Researcher: The target is an ArsR family transcriptional regulator from Haloferacales: MEQREEPPAGMLDELARVPVDEALDALNHSQRREVLMKLLTRDSQESLPVVFADSKGSADELDRAVTADYAHLSKLAEYGFISWNRDTQEVTQGSNFGDIDPLLQLLADNEAELPDSWL

The starting minibinder is: SSKRSKIRVANAYLKRLGKIAERFEKGEIKSKEEALKMVDIVERMIDIYISDKEVAKELKKIIRDAKELIKKGKLNLEFVRKRGAELIKKIEAQ

Predicted complex (target, then binder):
Amino acid sequence: MEQREEPPAGMLDELARVPVDEALDALNHSQRREVLMKLLTRDSQESLPVVFADSKGSADELDRAVTADYAHLSKLAEYGFISWNRDTQEVTQGSNFGDIDPLLQLLADNEAELPDSWL
Amino acid sequence: SSKRSKIRVANAYLKRLGKIAERFEKGEIKSKEEALKMVDIVERMIDIYISDKEVAKELKKIIRDAKELIKKGKLNLEFVRKRGAELIKKIEAQ
């Protein structure tokens, strides 16, 4: 805390609680975890190009993957964890990335101790 | 930045179309109908993700020709590479 005074307890709870629900929902899919972990290891201004579904499977599989990819980016952008530039199709850390950053760092620091499917 | 971004985005879709063309050429896609559906999906991706209307229009011309080649059984990776290169040069000349 940069300030020397403690905020009221209710205010601290509010700050800690609101981003936790969104952070947990964001992490509730492997593709969203992958994007967030890649952004964690980069400078805050460095961009990632959007990677779209490849054309390996059937048309039905491609259709589902394209729909899912769009939904994942939309959800992360809505939460503010990424900034999605629709003109360049690049993502950067969003304005609220700092709300999920500590959890991502905790997971990254302990990756060897996590179940294989987690990251 | 604008020109570089247009090229990178165009290449992303050309890569997807190229993969479809490569698989079609190798007989890895079960039918012409399946290949046409996959190309339709790439076209929808263009509609969803590309905000630059001129880039989208040029990509859709390539898509239209690719569909005709599928109907003839002739779509291949080289078609996509050649038409992709022509599009990139057109963007660079702007």
């Amino acid at each position: 805390m940069e300030q020397r005074e403690e905020p009221p307890a209710g205010m601290l709870d509010e700050l800690a609680r609101v981003p936790v629900d969104e952070a947990l929902d964001a992490l509730n899919h492997s593709q969203r975890r992958e994007v967030l972990m890649k952004l964690l290891t980069r400078d805050s201004q460095e961009s990632l190009p959007v990677v779209f579904a490849d054309s390996k499977g059937s048309a039905d599989e491609l259709d589902r993957a394209v729909t899912a990819d769009y939904a994942h980016l939309s959800k992360l952008a809505e939460y503010g964890f990424i900034s999605w530039n629709r003109d360049t199709q690049e993502v950067t850390q969003g304005s609220n990335f700092g709300d999920i950053d500590p959890l991502l760092q905790l997971l990254a620091d302990n990756e060897a101790e996590l179940p294989d499917s987690w990251l | 930045s604008s020109k570089r971004s247009k090229i990178r985005v165009a290449n992303a879709y050309l890569k997807r179309l190229g993969k479809i063309a490569e698989r079609f050429e190798k007989g890895e896609i079960k039918s012409k109908e399946e290949a046409l559906k996959m190309v339709d999906i790439v076209e929808r991706m263009i509609d969803i993700y590309i905000s630059d209307k001129e880039v989208a229009k040029e990509l859709k011309k390539i898509i239209r020709d690719a569909k005709e080649l599928i109907k003839k059984g002739k779509l291949n990776l080289e078609f996509v590479r050649k038409r992709g290169a022509e599009l990139i040069k057109k963007i660079e000349a702007q």

Modeller: Every structure and binding outcome here is a computed prediction, not a measurement.

Researcher: The first trial makes R8N, V9Y and R23E in the binder's first helix. Arg8 hydrogen-bonds to the backbone of target Thr88 and Gln89 and pairs with Glu90. Val9 rests on target Gln89, and Arg23 bonds to the target backbone from Ser55 to Gly57. How does predicted binding stack up against the start?

Modeller: Far behind, with no reliable pose. Losing the arginines may release both ends of the helix, but the edits' effects can't be separated.

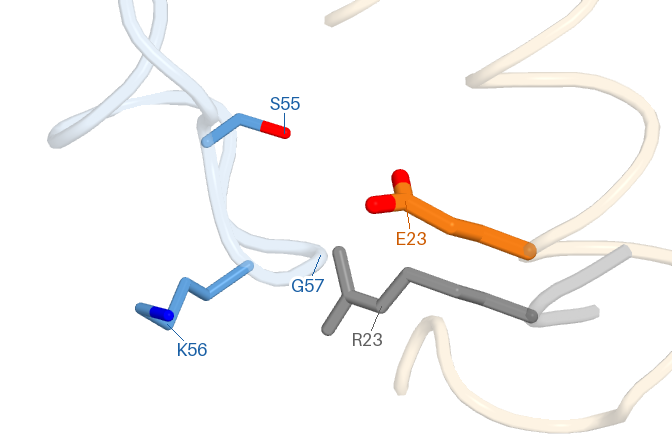
R23E beside target Ser55, Lys56 and Gly57, with the old side chain gray, the new one orange and target residues blue. These views use one predicted model apiece and draw its polar contacts as dashes; the text counts only contacts that most of the models share.

Researcher: In the binder's second helix, Glu34 touches target Ala59 and hydrogen-bonds to its backbone. Is the E34D variant a weaker or stronger partner?

Modeller: Much weaker, the model suggests. Asp34 hardly reaches Ala59. Glutamate probably caps an exposed backbone NH where a target helix begins, and aspartate, one carbon shorter, falls short.

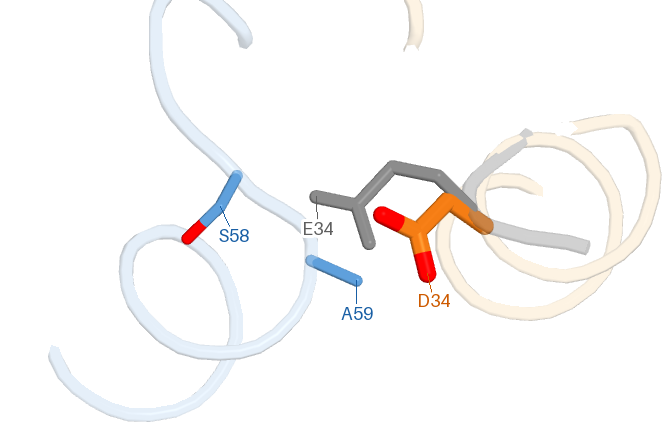
E34D beside target Ser58 and Ala59.

Researcher: Binder Arg16, in the first helix, lies on target Phe52 and bonds to the backbone of Phe52 and Ala53. Does R16Q bind less or more avidly?

Modeller: More avidly, by prediction, so it becomes the current lead. Gln16 bonds to target Ala53 and Ser55 and touches Asp54, which gains a salt bridge with binder Lys19. A compact amide that both donates and accepts hydrogen bonds may fit this loop better.

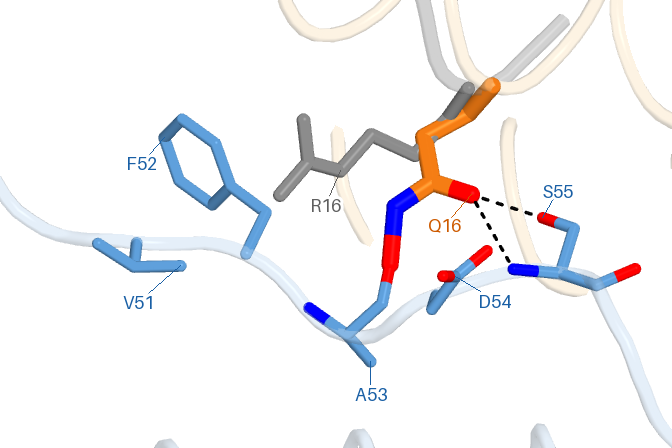
R16Q with the target loop from Val51 to Ser55.

Researcher: I41A and M45L alter the second helix. Ile41 sits against target Ala59, Leu62, Asp63 and Val66, and Met45 against Phe52 and Val66. How does the pair compare with the current lead?

Modeller: Far behind in predicted binding, with no convincing complex. Alanine may leave a gap in this largely hydrophobic patch, and branched leucine may fit worse than flexible methionine. Either could be responsible.

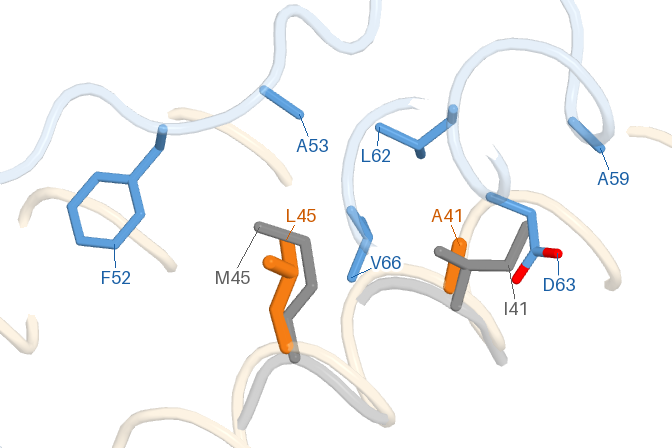
I41A and M45L with target Phe52, Ala59, Leu62, Asp63 and Val66.

Researcher: Y13W and K19E change the first helix, where Tyr13 touches target Phe52 and Lys19 pairs with target Asp54. Weaker or stronger?

Modeller: Predicted stronger, and both edits carry forward. Yet Trp13 only grazes Phe52, and Glu19 gives up the salt bridge, barely meeting target Asp54 and Ser55. The contacts don't explain the gain.

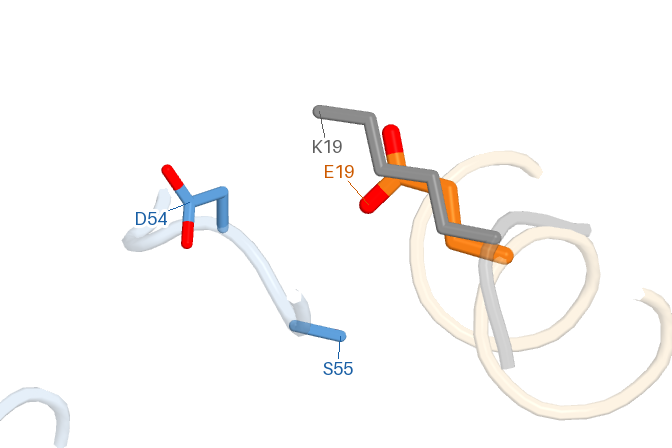
K19E beside target Asp54 and Ser55.

Researcher: Binder Gln16 bonds to target Ala53 and Ser55, and Ser51, in the loop after the second helix, bonds to target Asp87. Do Q16K and S51P make binding less or more avid?

Modeller: Far less avid, the prediction says. Lys16 bonds to the backbone of target Phe52 and Ala53 but loses Ser55. Pro51 leans on target Arg86 and Asp87 without a hydrogen bond, and binder Ile41 leaves target Val66. Either lost bond could matter, since lysine's side chain can't accept hydrogen bonds and proline can't donate them.

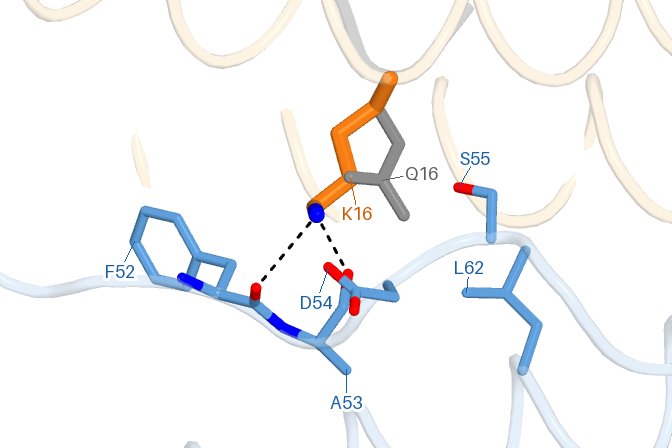
Q16K with target Phe52 to Ser55 and Leu62.

Researcher: Now V9T, I48Q and Y49Q. Binder Val9 touches target Gln89. At the second helix's end, Ile48 touches target Tyr70, while Tyr49 nestles among target Val50, Phe52, Trp84 and Gln89. Where does this variant stand?

Modeller: Ahead in predicted binding, making it the current lead. The pose shifts. Gln49 lies against target Tyr70 and hydrogen-bonds to Arg86, Thr9 meets target Asp87, and Gln48 has no lasting contact. Binder Trp13 also gains a bond to the backbone of target Asp87. The new polar contacts may favor this seating, though no single edit can take credit.

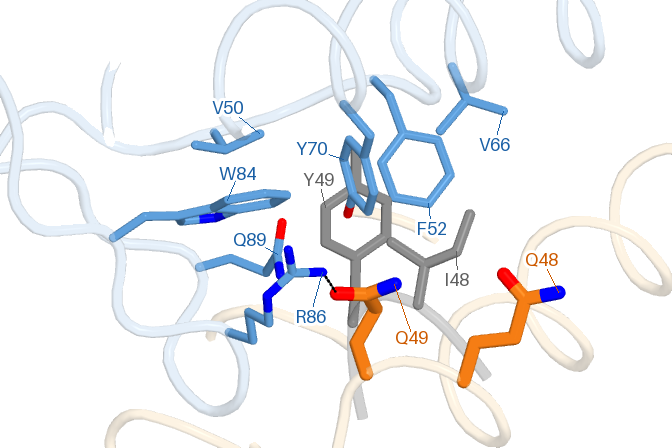
Y49Q and I48Q with target Val50, Phe52, Tyr70, Trp84, Arg86 and Gln89.

Researcher: E34L, M38F and Q49I all fall in the second helix. Glu34 bonds to target Ala59, Met38 contacts target Ser58, Ala59 and Leu62, and Gln49 holds target Tyr70 and Arg86. A weaker or stronger partner?

Modeller: Much weaker as modelled, with no dependable pose. Leucine and isoleucine can't make the old side-chain hydrogen bonds, and phenylalanine may crowd the target helix. Any of these could contribute.

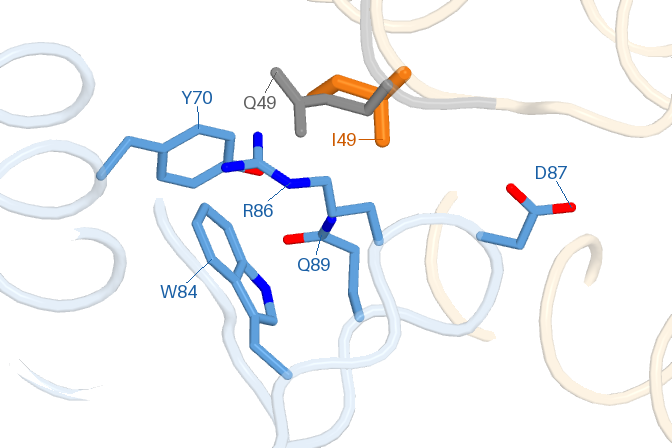
Q49I overlaid on the current lead's pose, near target Tyr70, Trp84, Arg86, Asp87 and Gln89.

Researcher: Binder Lys37, in the second helix, touches target Ala59. Is K37Y less or more avid?

Modeller: About equally avid in the model, so the current lead stays. Tyr37 keeps Ala59 and adds hydrogen bonds to target Asp60 and Asp63. These may merely compensate for removing a positive charge near acidic residues.

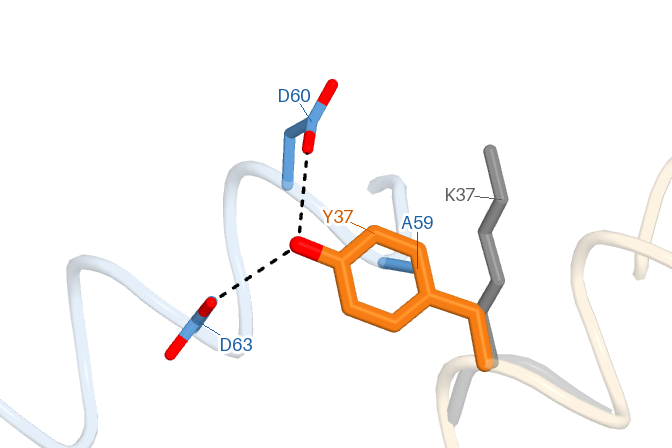
K37Y with target Ala59, Asp60 and Asp63.

Researcher: Binder Ile41 now rests on target Leu62 and Asp63. How does I41F stack up?

Modeller: Behind the current lead in predicted binding. Phe41 additionally reaches target Phe52 and Val66, but binder Gln16 loses target Val50 and Val51, and binder Glu19 loses target Asp54. The larger ring seems to disturb the neighboring helix's hold on the target loop.

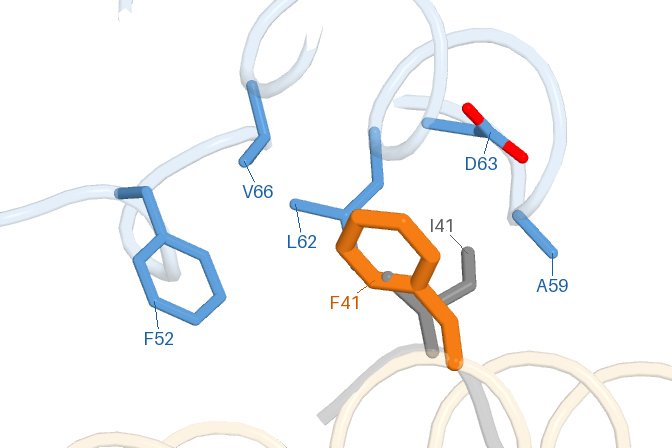
I41F with target Phe52, Ala59, Leu62, Asp63 and Val66.

Researcher: Take E34A, M45Q and D52P. Binder Glu34 bonds to target Ala59, Met45 covers target Phe52, Val66 and Tyr70, and the backbone of binder loop residue Asp52 bonds to target Asp87. Weaker or stronger?

Modeller: Predicted far weaker, with no trustworthy pose. Each edit has a plausible cost: alanine can't cap the target helix, glutamine puts a polar group in a hydrophobic patch, and proline lacks a backbone NH.

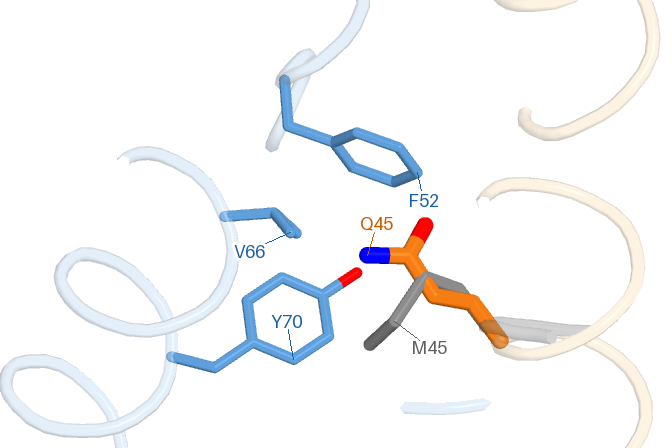
M45Q overlaid on the current lead's pose, with target Phe52, Val66 and Tyr70.

Researcher: Binder Glu19 lies against target Ala53 and Asp54, and Glu34 against target Ser58 and Ala59. Do E19W and E34M bind less or more avidly?

Modeller: Far less avidly by prediction, and the pose is uncertain. Methionine has the reach but no carboxylate for the Ala59 backbone. Tryptophan might also crowd the target loop, though it isn't tried alone.

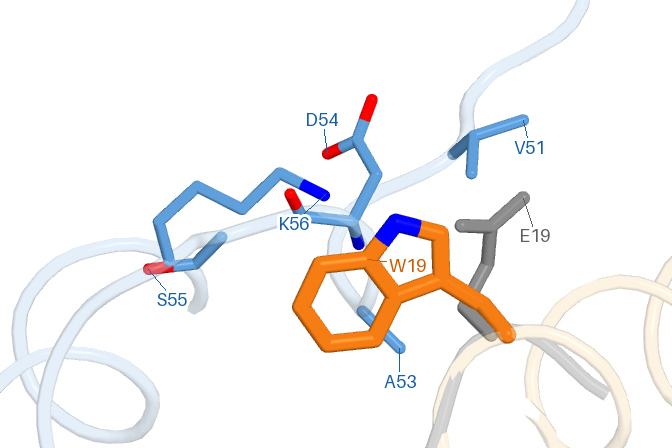
E19W overlaid on the current lead's pose, with target Val51 and Ala53 to Lys56.

Researcher: Binder Arg23 still bonds to the backbone of target Ser55, Lys56 and Gly57. How does R23E alone compare?

Modeller: Far behind in the predictions, with no credible pose. Arginine can donate hydrogen bonds to several backbone carbonyls at once, whereas glutamate would likely repel them. This edit could by itself account for the first trial's result.

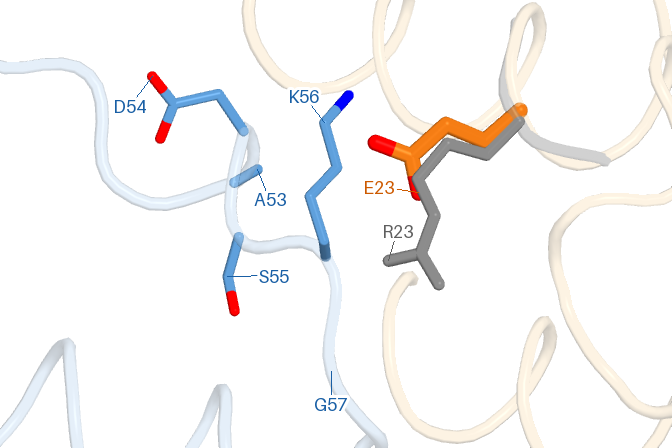
R23E overlaid on the current lead's pose, with target Ala53 to Gly57.

Researcher: Binder Gln49 touches target Tyr70 and bonds to Arg86. Does Q49L make a weaker or stronger partner?

Modeller: Much weaker, according to the model, which finds no firm pose. Leucine is similar in size but can't hydrogen-bond, so the amide's link to Arg86 probably matters in this seating.

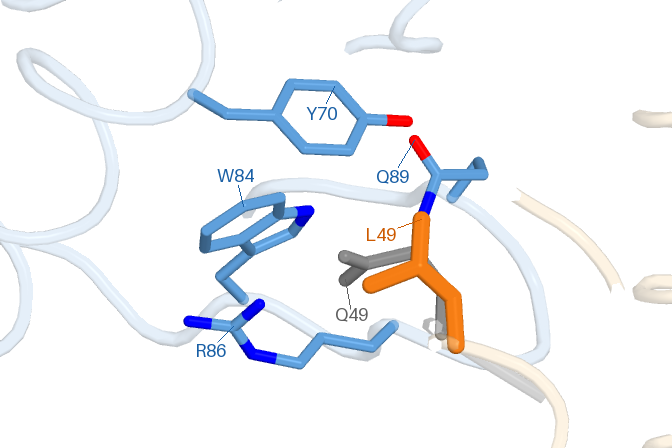
Q49L overlaid on the current lead's pose, with target Tyr70, Trp84, Arg86 and Gln89.

Researcher: Binder Arg8 touches target Thr88 and pairs with Glu90, while Arg23 grips the target loop's backbone. Less or more avid with R8K and R23E?

Modeller: Far less avid as computed, with no settled complex. Lysine keeps the charge, but R23E does this much alone, so we learn little about position 8.

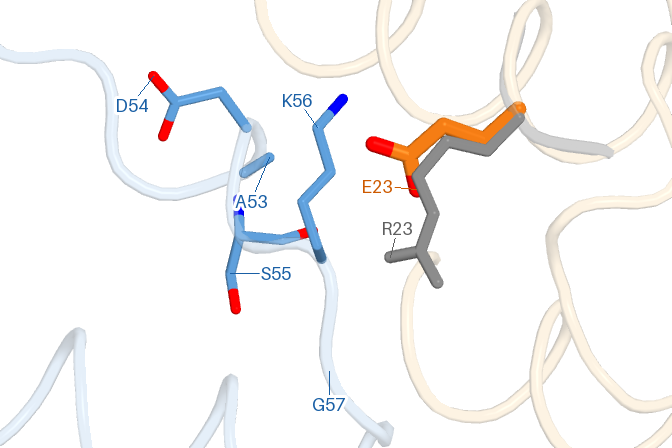
R23E overlaid on the current lead's pose, beside the target loop from Ala53 to Gly57.

Researcher: E34L, K37R and R44P run along the second helix. Glu34 and Lys37 meet target Ala59, and Arg44 forms a salt bridge with target Asp63. Where does this one stand?

Modeller: Far behind in predicted binding, without a reliable pose. K37R is conservative, but leucine removes the Ala59 hydrogen bond, and proline removes the salt bridge and probably distorts the helix. Their shares are unknown.

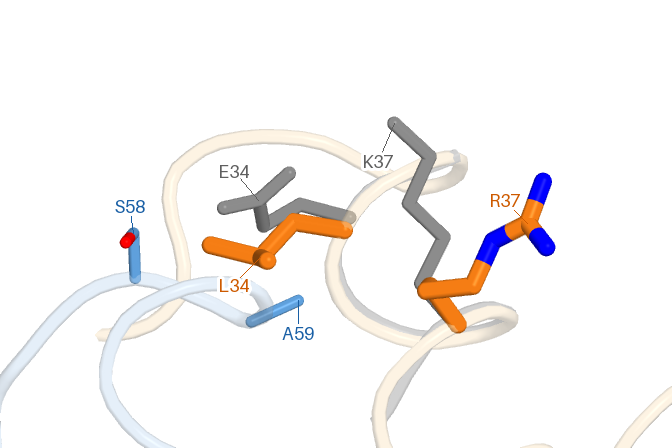
E34L and K37R overlaid on the current lead's pose, with target Ser58 and Ala59.

Researcher: Binder Ile41 contacts target Leu62 and Asp63, and Gln49 contacts target Tyr70 and Arg86. Weaker or stronger with I41T and Q49Y?

Modeller: Predicted much weaker, with no clear pose. Threonine offers Leu62 less hydrophobic surface. Tyrosine occupies position 49 in earlier leads but may not suit the shifted seating. Neither edit is isolated.

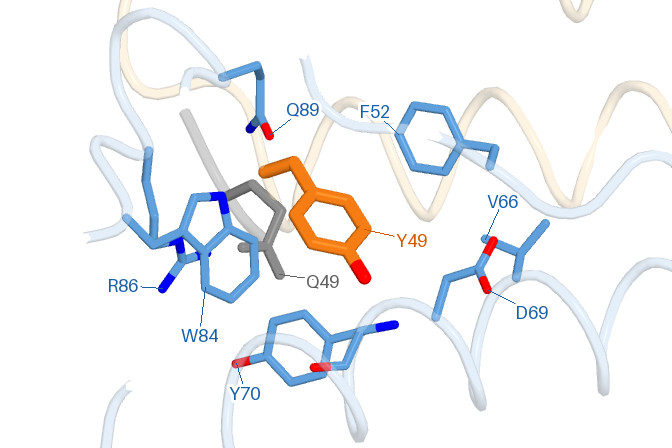
Q49Y with target Phe52, Val66, Tyr70, Trp84, Arg86 and Gln89.

Researcher: Which design is best overall?

Modeller: The seventh trial's, carrying V9T, Y13W, R16Q, K19E, I48Q and Y49Q. It has a confidently modelled interface and far better predicted binding than the start: SSKRSKIRTANAWLKQLGEIAERFEKGEIKSKEEALKMVDIVERMIDQQISDKEVAKELKKIIRDAKELIKKGKLNLEFVRKRGAELIKKIEAQ

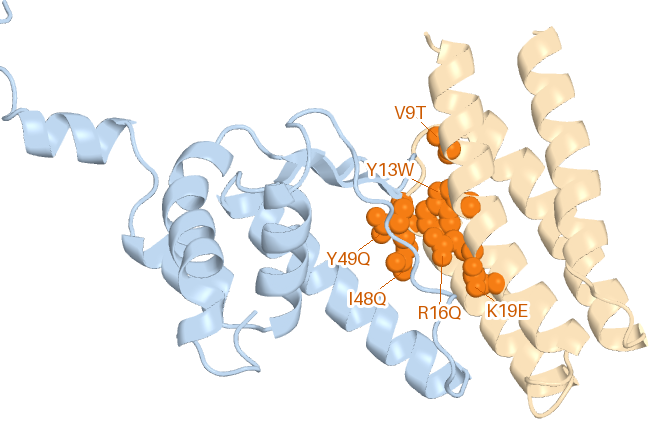
The final complex, with the target pale blue, the binder pale orange and side chains that differ from the start as orange spheres.

Researcher: What does this target want from a binder?

Modeller: The predictions favor polar side chains that meet its exposed backbone: arginine at binder position 23 for target Ser55 to Gly57, glutamine at 16 for Val50, Phe52 and Ala53, and full-length glutamate at 34 for Ala59. In the final pose, they also favor glutamine at 49 for target Arg86.

Between these lies a hydrophobic center, where binder Met38, Ile41 and Met45 cover target Leu62, Phe52, Val66 and Tyr70. Binder Trp13, Ser51 and Asp52 bond to target Asp87, while binder Arg8 and Arg44 pair with target Glu90 and Asp63. Of these positions, only 41 is edited alone, so their individual importance is less certain. Binder position 37 tolerates lysine or tyrosine.

The predictions argue against reversing the charge at 23, shortening 34, putting leucine at 49 or an aromatic ring at 41. On evidence from combined edits only, they also discourage prolines at the interface and smaller or more polar side chains in the center.